# Mutating a minibinder against a DUF6314 domain-containing protein

Target, a DUF6314 domain-containing protein from Rhodobacterales: MPDLEEFVGDWTLTREIRDAYAGQNARFDGRACFSPGDGGLMYVERGVLCLPGQAPMTAERQYLWRQGPGGVEVFFNDGRFFHAIGPGDRPEAMHDCAPDRYHVRYDFAQWPRWTSVWQVSGPRKDYVMRSDFAPAG

Starting minibinder, 69 residues: MSEDIEILEEEEEKEGEFVRVKIIVKASGGGIDDVDVLRLLDRLPKGPIRVTIYDESGTPLFRFERKKR

The two are predicted to dock like this:
């Protein structure tokens, strides 16, 4: 995993959500920006969300990334802990939020291009979400 | 699934050609995931809208805007 400071700057971001439970897919195309703040990096993503049968929407959200003792910690905008990203080129984690199970894999082996993949399963959830990041020029 | 998202408050107000939608949710467990949000958006008015989803503390979590096409 790169040092936290190596994320600073602008990224192109594409995301696909494959929702097997609903039988639908969604796409997001936009940008992400990491900037110093709040004892770490403020993460903001903004782009265009496309849902089947609907006109495109602009969409925006934020996270906070901070260096922690066991890796980089990701927090929701309100300061609640979300997950941690461990060391190595392909860190992964499991996160149970009953009744659902969340599995995340990061891949930094092709830095500065990197990806995240969330796999989520539960009684009413069965989806995969892949995000692809590349430096914005 | 209302079981995965608890909506505490939902307000809709006309703002010109847009409907402004404010939603306050209970962010429990691991918070609100992307599919929960997509399903919530699918229930909203289909014309031009501006949506902000907040947690109980009033922190904005997500913003969406759809223009009439």
């Amino acid at each position: 995993m790169p040092d936290l400071e190596e994320f600073v700057g602008d990224w192109t971001l594409t995301r696909e959500i494959r929702d097997a439970y609903a039988g639908q897919n969604a796409r997001f195309d936009g940008r992400a920006c990491f900037s110093p703040g709040d004892g770490g990096l403020m993460y903001v993503e903004r782009g265009v969300l496309c849902l089947p049968g609907q006109a495109p929407m602009t969409a925006e959200r934020q996270y906070l990334w901070r260096q922690g003792p066991g890796g980089v910690e990701v927090f929701f905008n309100d300061g609640r802990f979300f997950h941690a990203i461990g060391p190595g080129d392909r860190p992964e984690a499991m996160h149970d939020c009953a009744p659902d199970r969340y599995h995340v894999r990061y891949d930094f082996a092709q830095w500065p291009r990197w990806t995240s993949v969330w796999q989520v399963s539960g009684p009413r959830k069965d989806y995969v979400m892949r995000s692809d990041f590349a430096p914005a020029g | 699934m209302s079981e995965d998202i608890e909506i505490l408050e939902e307000e809709e107000e006309k703002e010109g050609e847009f409907v402004r939608v404010k939603i306050i949710v209970k962010a429990s467990g691991g918070g609100i995931d992307d599919v929960d949000v997509l399903r919530l958006l699918d229930r909203l008015p289909k014309g031009p809208i501006r949506v902000t989803i907040y947690d109980e503390s009033g922190t904005p979590l997500f913003r969406f805007e759809r223009k009439k096409r």

The site lies mostly on the target's strands. The binder's helix meets hydrophobic target residues, including Ile17, Leu49 and Leu51, bordered by charged Asp19, Arg61 and Lys125. Its fourth strand pairs with target Thr58 and Glu60, and the preceding loop rests against target Asn77 and Asp78. All structures and outcomes are computed, with nothing measured in a laboratory. Each trial mutates the reference, the best design so far.

## Trial 1

S28Y+G30Q+D33T+R63H is predicted to bind worse than the starting design. Binder Asp33 hydrogen-bonds to target Tyr102 and Tyr127 and pairs with Lys125, whereas threonine makes only glancing contacts. Binder His63 keeps the backbone bond to target Glu60 but lacks arginine's salt bridge. Either loss may contribute, while the new side chains at 28 and 30 hardly engage the target.

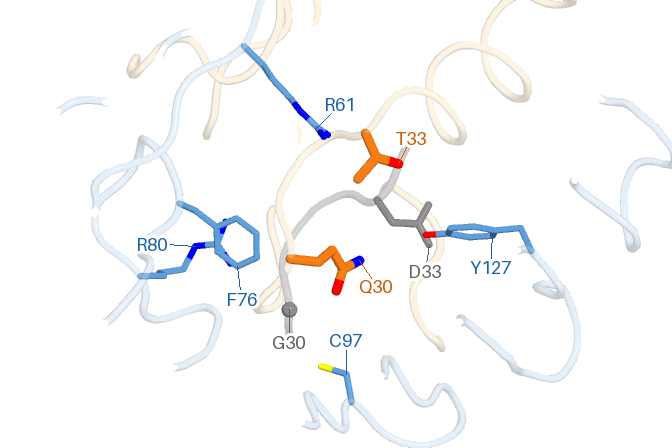
D33T and G30Q near target Arg61, Phe76, Arg80, Cys97 and Tyr127, with the old binder overlaid on the new pose (old side chains gray, new orange, target blue). Each close-up shows one of several predicted models, with close polar atoms joined by dashes; a bond that most other predictions lack is treated as absent in the text.

## Trial 2

The binder carrying G30P+D34F is predicted to underperform the reference. Loop residue Pro30 gains packing against target His95, Cys97 and Tyr102. In the binder's helix, Phe34 lies against target Ile17, Arg61 and Met129 but gives up aspartate's salt bridge to Arg61. The added packing may not repay the loss of a polar group.

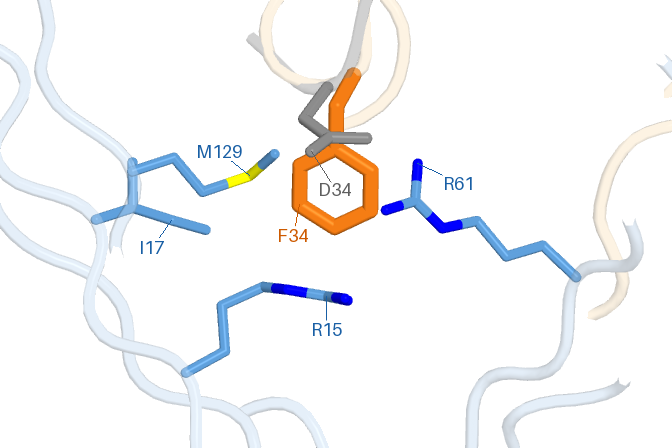
D34F among target Arg15, Ile17, Arg61 and Met129.

## Trial 3

In modelled binding, the D36N+L61N variant is impaired. Neutralizing helix residue Asp36 removes its salt bridge to target Lys125, while binder position 61 only grazes the target as either leucine or asparagine. The cost could lie in the lost charge or in asparagine's poorer fit to a strand.

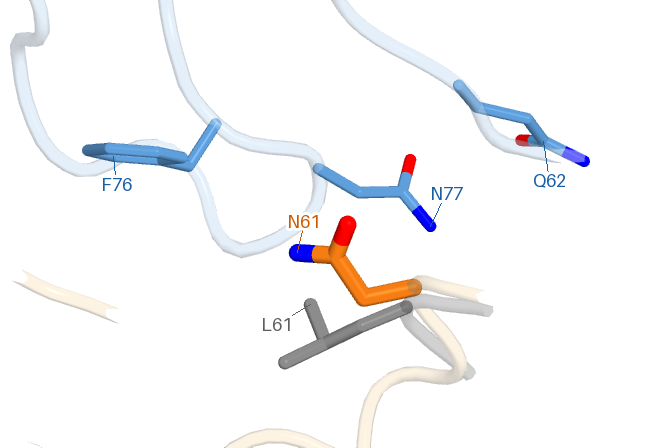
L61N beside target Gln62, Phe76 and Asn77.

## Trial 4

The predicted grip of the D34F+P60S variant loosens. Binder Phe34 again trades the salt bridge with target Arg61 for packing, while Ser60 preserves proline's backbone bond to target Asn77. Suspicion falls on the phenylalanine, although it is never tested alone and binder Glu3 also loses its pairing with target Arg124.

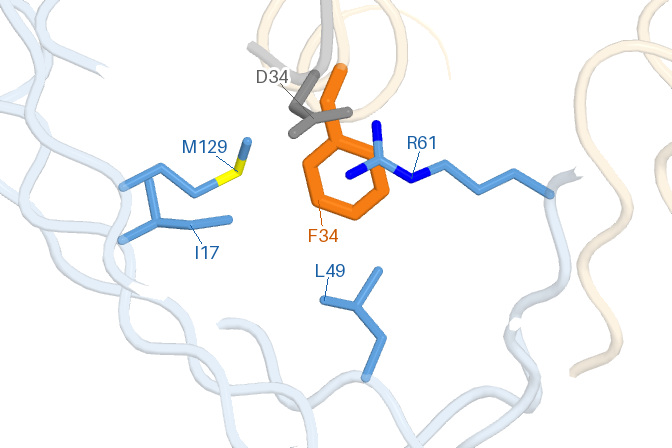
D34F with target Ile17, Leu49, Arg61 and Met129.

## Trial 5

For V21I+D55S, the computed call is better binding, and both mutations are carried forward. Binder Asp55, on the third strand, places a negative charge beside target Asp78; serine replaces that repulsion with a hydrogen bond. This is the likelier source of the gain, since binder position 21 makes no lasting target contact, though an effect on the fold remains possible.

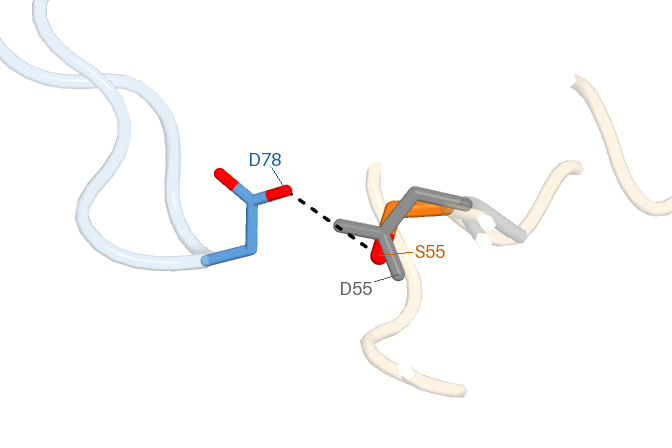
D55S next to target Asp78.

## Trial 6

With A27W+V35F+S55H+T59K, the binder is expected to fall far short of the new reference. Binder Trp27 reaches target Arg80, and Phe35 extends valine's contact with target Tyr127 to Asp19 and Lys125. Binder His55 bonds to target Arg80 instead of Asp78, and Lys59 loses threonine's contact with target Asn77. The larger side chains may disturb the fit, but none can be singled out.

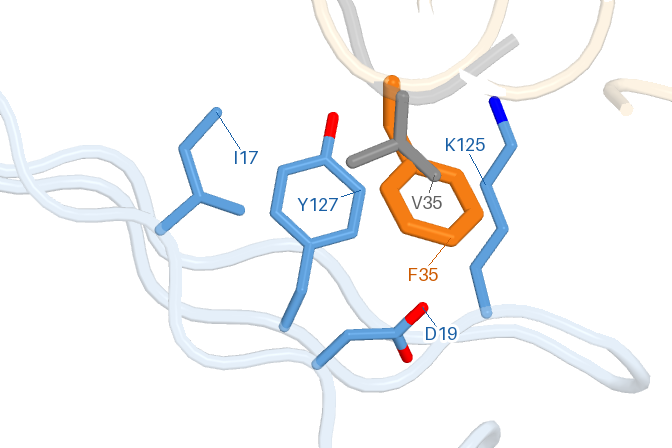
V35F among target Ile17, Asp19, Lys125 and Tyr127.

## Trial 7

Predicted binding of R39I+F62W+E65I+R66S is greatly impaired. Helix residue Arg39 forms a salt bridge with target Asp19 and a hydrogen bond to the Arg124 backbone; isoleucine does neither. Binder Ser66 loses arginine's contacts with target Gln54 and Ala55. Binder positions 62 and 65 keep their interactions, which points to the two missing arginines.

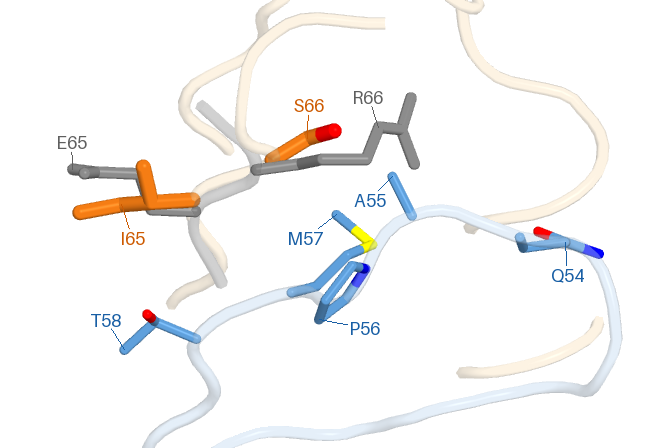
R66S and E65I along target Gln54, Ala55, Pro56, Met57 and Thr58.

## Trial 8

The modelled grip of D34E+S57K neither tightens nor loosens appreciably, so the reference stands. Binder Glu34 retains the salt bridge to target Arg61 and also reaches Ile17, suggesting room for a longer acid. Binder loop position 57 only brushes target Asp78 with either side chain.

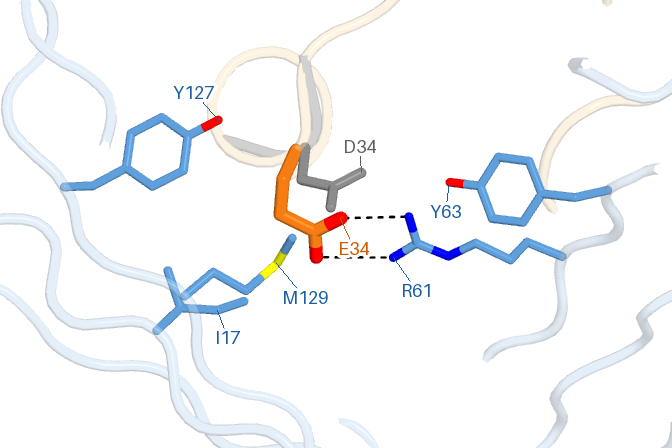
D34E with target Ile17, Arg61, Tyr63, Tyr127 and Met129.

## Trial 9

D42K+K68E makes essentially no difference to predicted binding and is not kept. Binder position 42 swaps a hydrogen bond with target Gln54 for one with Gln24, and position 68 stays at the fringe near target Ala55. Neither original residue forms a salt bridge with the target, which may explain why reversing the charges is tolerated.

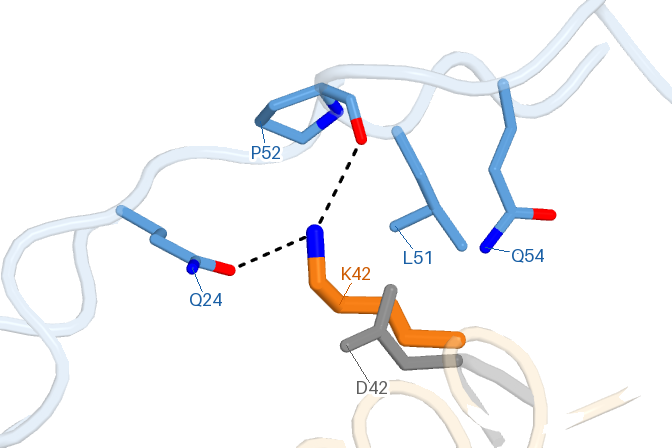
D42K near target Gln24, Leu51, Pro52 and Gln54.

## Trial 10

The binder carrying S2D+G30P+D34Y+D36E roughly matches the reference in computed binding and does not replace it. Binder Tyr34 and Glu36 exchange salt bridges for packing on target Arg61 and Lys125, respectively. Binder Pro30 settles against target Cys97 and Tyr102, while Asp2 makes no stable contact. New packing may offset the lost charge pairs, but the contacts do not clearly explain the difference from trial 2.

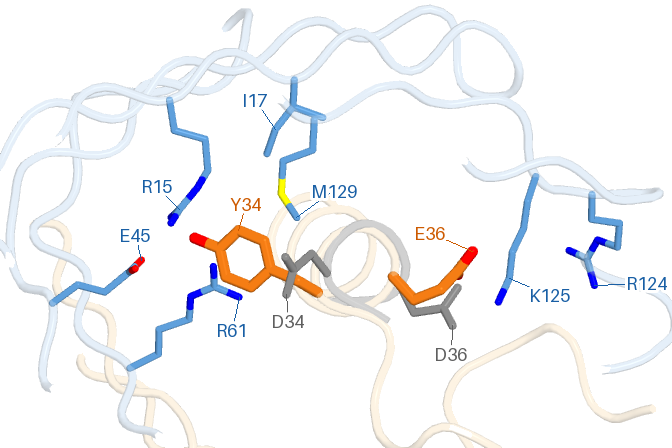
D34Y and D36E with target Arg15, Ile17, Glu45, Arg61, Arg124, Lys125 and Met129.

## Trial 11

Binding of the S2M+L38K+F64Y+R66Q variant is predicted to be severely impaired. Binder Leu38 and Phe64 both cover target Leu49, and neither replacement does. Binder Lys38 pairs with target Asp19 while Arg39 loses that partner, and binder Gln66 bonds to the backbone of target Ala55 instead of to Gln54. Poorer hydrophobic cover and competition for the aspartate are plausible causes.

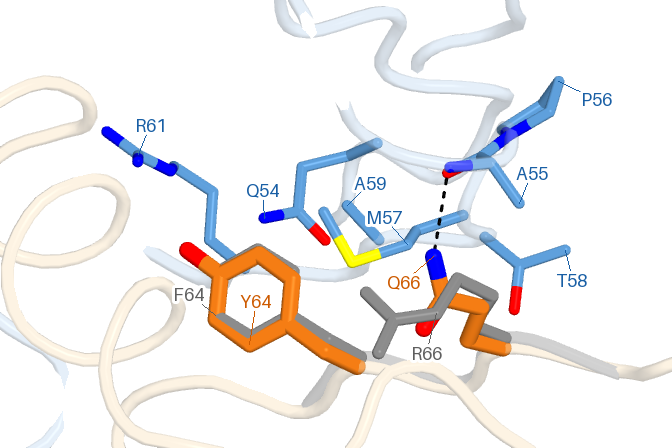
R66Q and F64Y beside target Gln54 through Ala59 and Arg61.

## Trial 12

With R39D+E56W+R63N+R69I, the expected grip weakens. Binder Asp39 forfeits arginine's links to target Asp19 and Arg124, and Asn63 keeps the backbone bond to target Glu60 without the salt bridge. Binder positions 56 and 69 have little or no target contact, so the losses at 39 and 63 probably matter most.

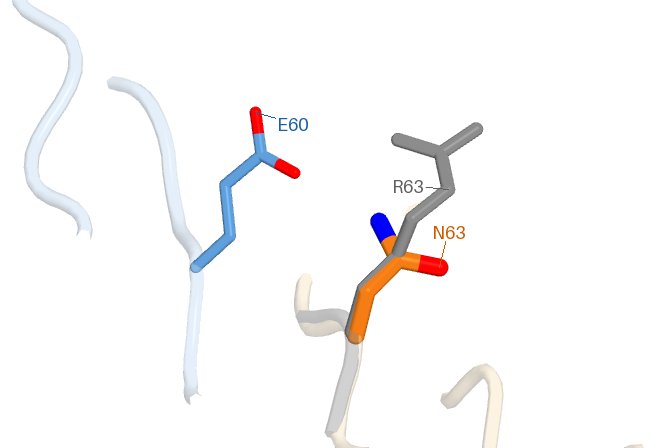
R63N opposite target Glu60.

## Trial 13

For D4Y+L38W+L61F+R63M, the prediction is worse binding. Binder Trp38 adds target Ile17 and Ala26 to leucine's contacts, and Phe61 leans on target Asp78. However, binder Tyr4 and Met63 lose salt bridges to target Arg124 and Glu60, and binder Ser55 loses its hydrogen bond. Extra hydrophobic contact apparently fails to compensate.

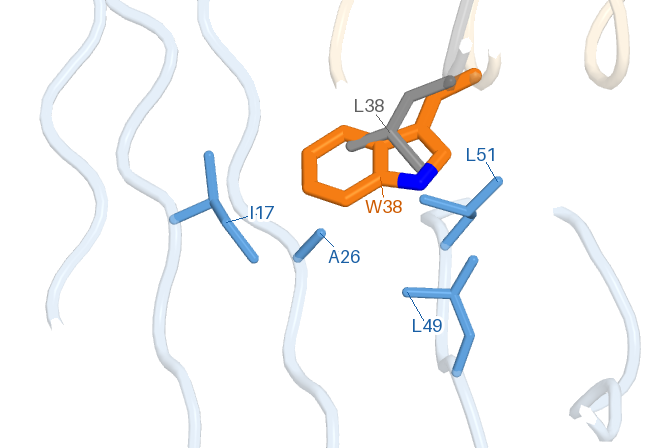
L38W against target Ile17, Ala26, Leu49 and Leu51.

## Trial 14

The binder bearing S2D+D4N+I32F+S55D trails the reference in modelled binding. Restoring binder Asp55 brings back the like charge beside target Asp78, despite a salt bridge to Arg80. This agrees with trial 5, although binder Asn4 also loses the pairing with target Arg124. Binder Phe32 finds no lasting partner.

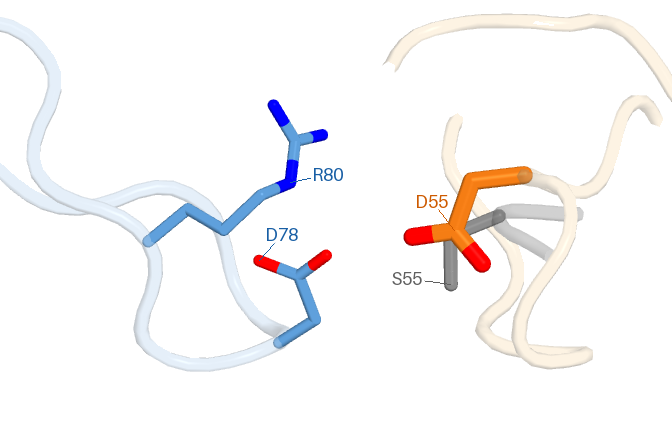
S55D with target Asp78 and Arg80.

## Trial 15

In predicted binding, A27L+D33N+D34E+T59Y is improved, and it becomes the reference. Binder Leu27 reaches target Phe76 and Arg80, which alanine does not. Binder Asn33 keeps the hydrogen bond to target Tyr127 and gains Met129, but releases Tyr102 and Lys125. The acid at binder position 34 switches from target Arg61 to Arg15 and lies on Ile17 and Leu49, despite nearby Glu45. Binder Tyr59 retains threonine's partners.

The binder's loop also gains backbone bonds to target His95 and Arg61. Because D34E brings no gain in trial 8, the benefit probably involves the other mutations and a reseated loop.

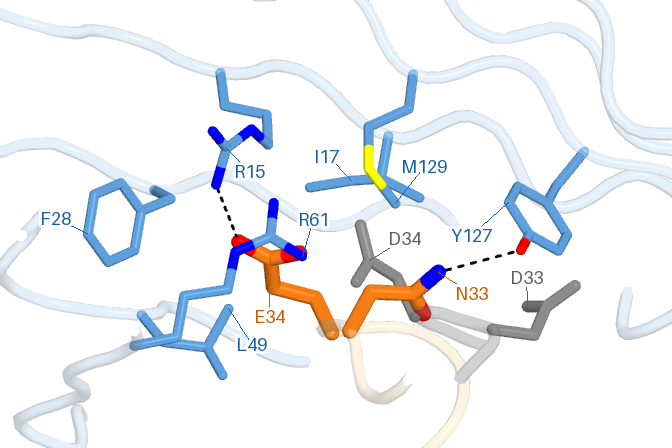
D34E and D33N with target Arg15, Ile17, Phe28, Leu49, Arg61, Tyr127 and Met129, the old binder overlaid on the new pose.

## Trial 16

The computed grip of S2N+E3D+Y59I+P60E loosens. Binder Glu60 keeps the backbone bond to target Asn77 but brings its charge near the target's own Glu60, a plausible penalty. Binder Ile59 retains tyrosine's partners and Asp3 gains a salt bridge to target Arg124, but binder Ser55 and Glu56 lose their polar links to target Asp78 and Arg80.

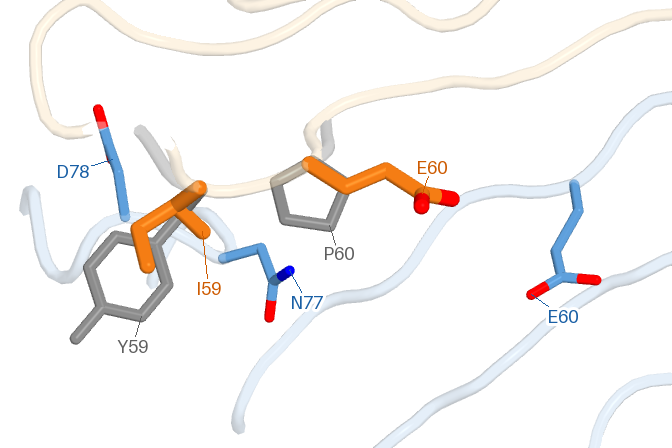
Y59I and P60E near target Glu60, Asn77 and Asp78.

## The final design and what the target favors

The best design comes from trial 15, carries V21I+A27L+D33N+D34E+D55S+T59Y, and is predicted to bind far better than the start, with a confidently modelled interface.

Final sequence: MSEDIEILEEEEEKEGEFVRIKIIVKLSGGGINEVDVLRLLDRLPKGPIRVTIYSESGYPLFRFERKKR

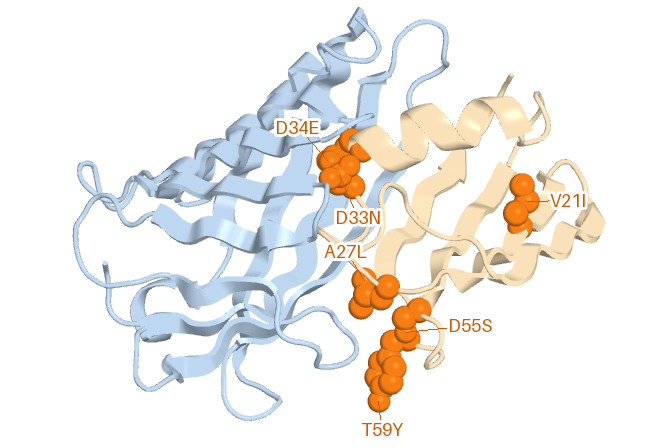
The final complex, with the target pale blue, the binder pale orange and side chains that differ from the start as orange spheres.

Every trial combines mutations, so preferences at single positions are inferences. On the binder's helix, the predictions favor an acid at 34 within reach of a target arginine, compact hydrophobic residues at 35, 37, 38 and 41, and Arg39 facing target Asp19. On the fourth strand, they favor backbone pairing through 63 and 65, phenylalanines at 62 and 64 over target Ala59, and arginines at 63 and 66, although Arg63 shows no salt bridge in the final model. They also favor a small, neutral hydrogen-bonding residue at binder position 55, and Leu27, Asn33, Glu34 and Tyr59 as a set.

The predictions disfavor acids at binder positions 55 and 60, close to target Asp78 and Glu60, and a charge at binder position 38 on the hydrophobic patch. Adding bulk while sacrificing polar contacts generally brings no predicted gain.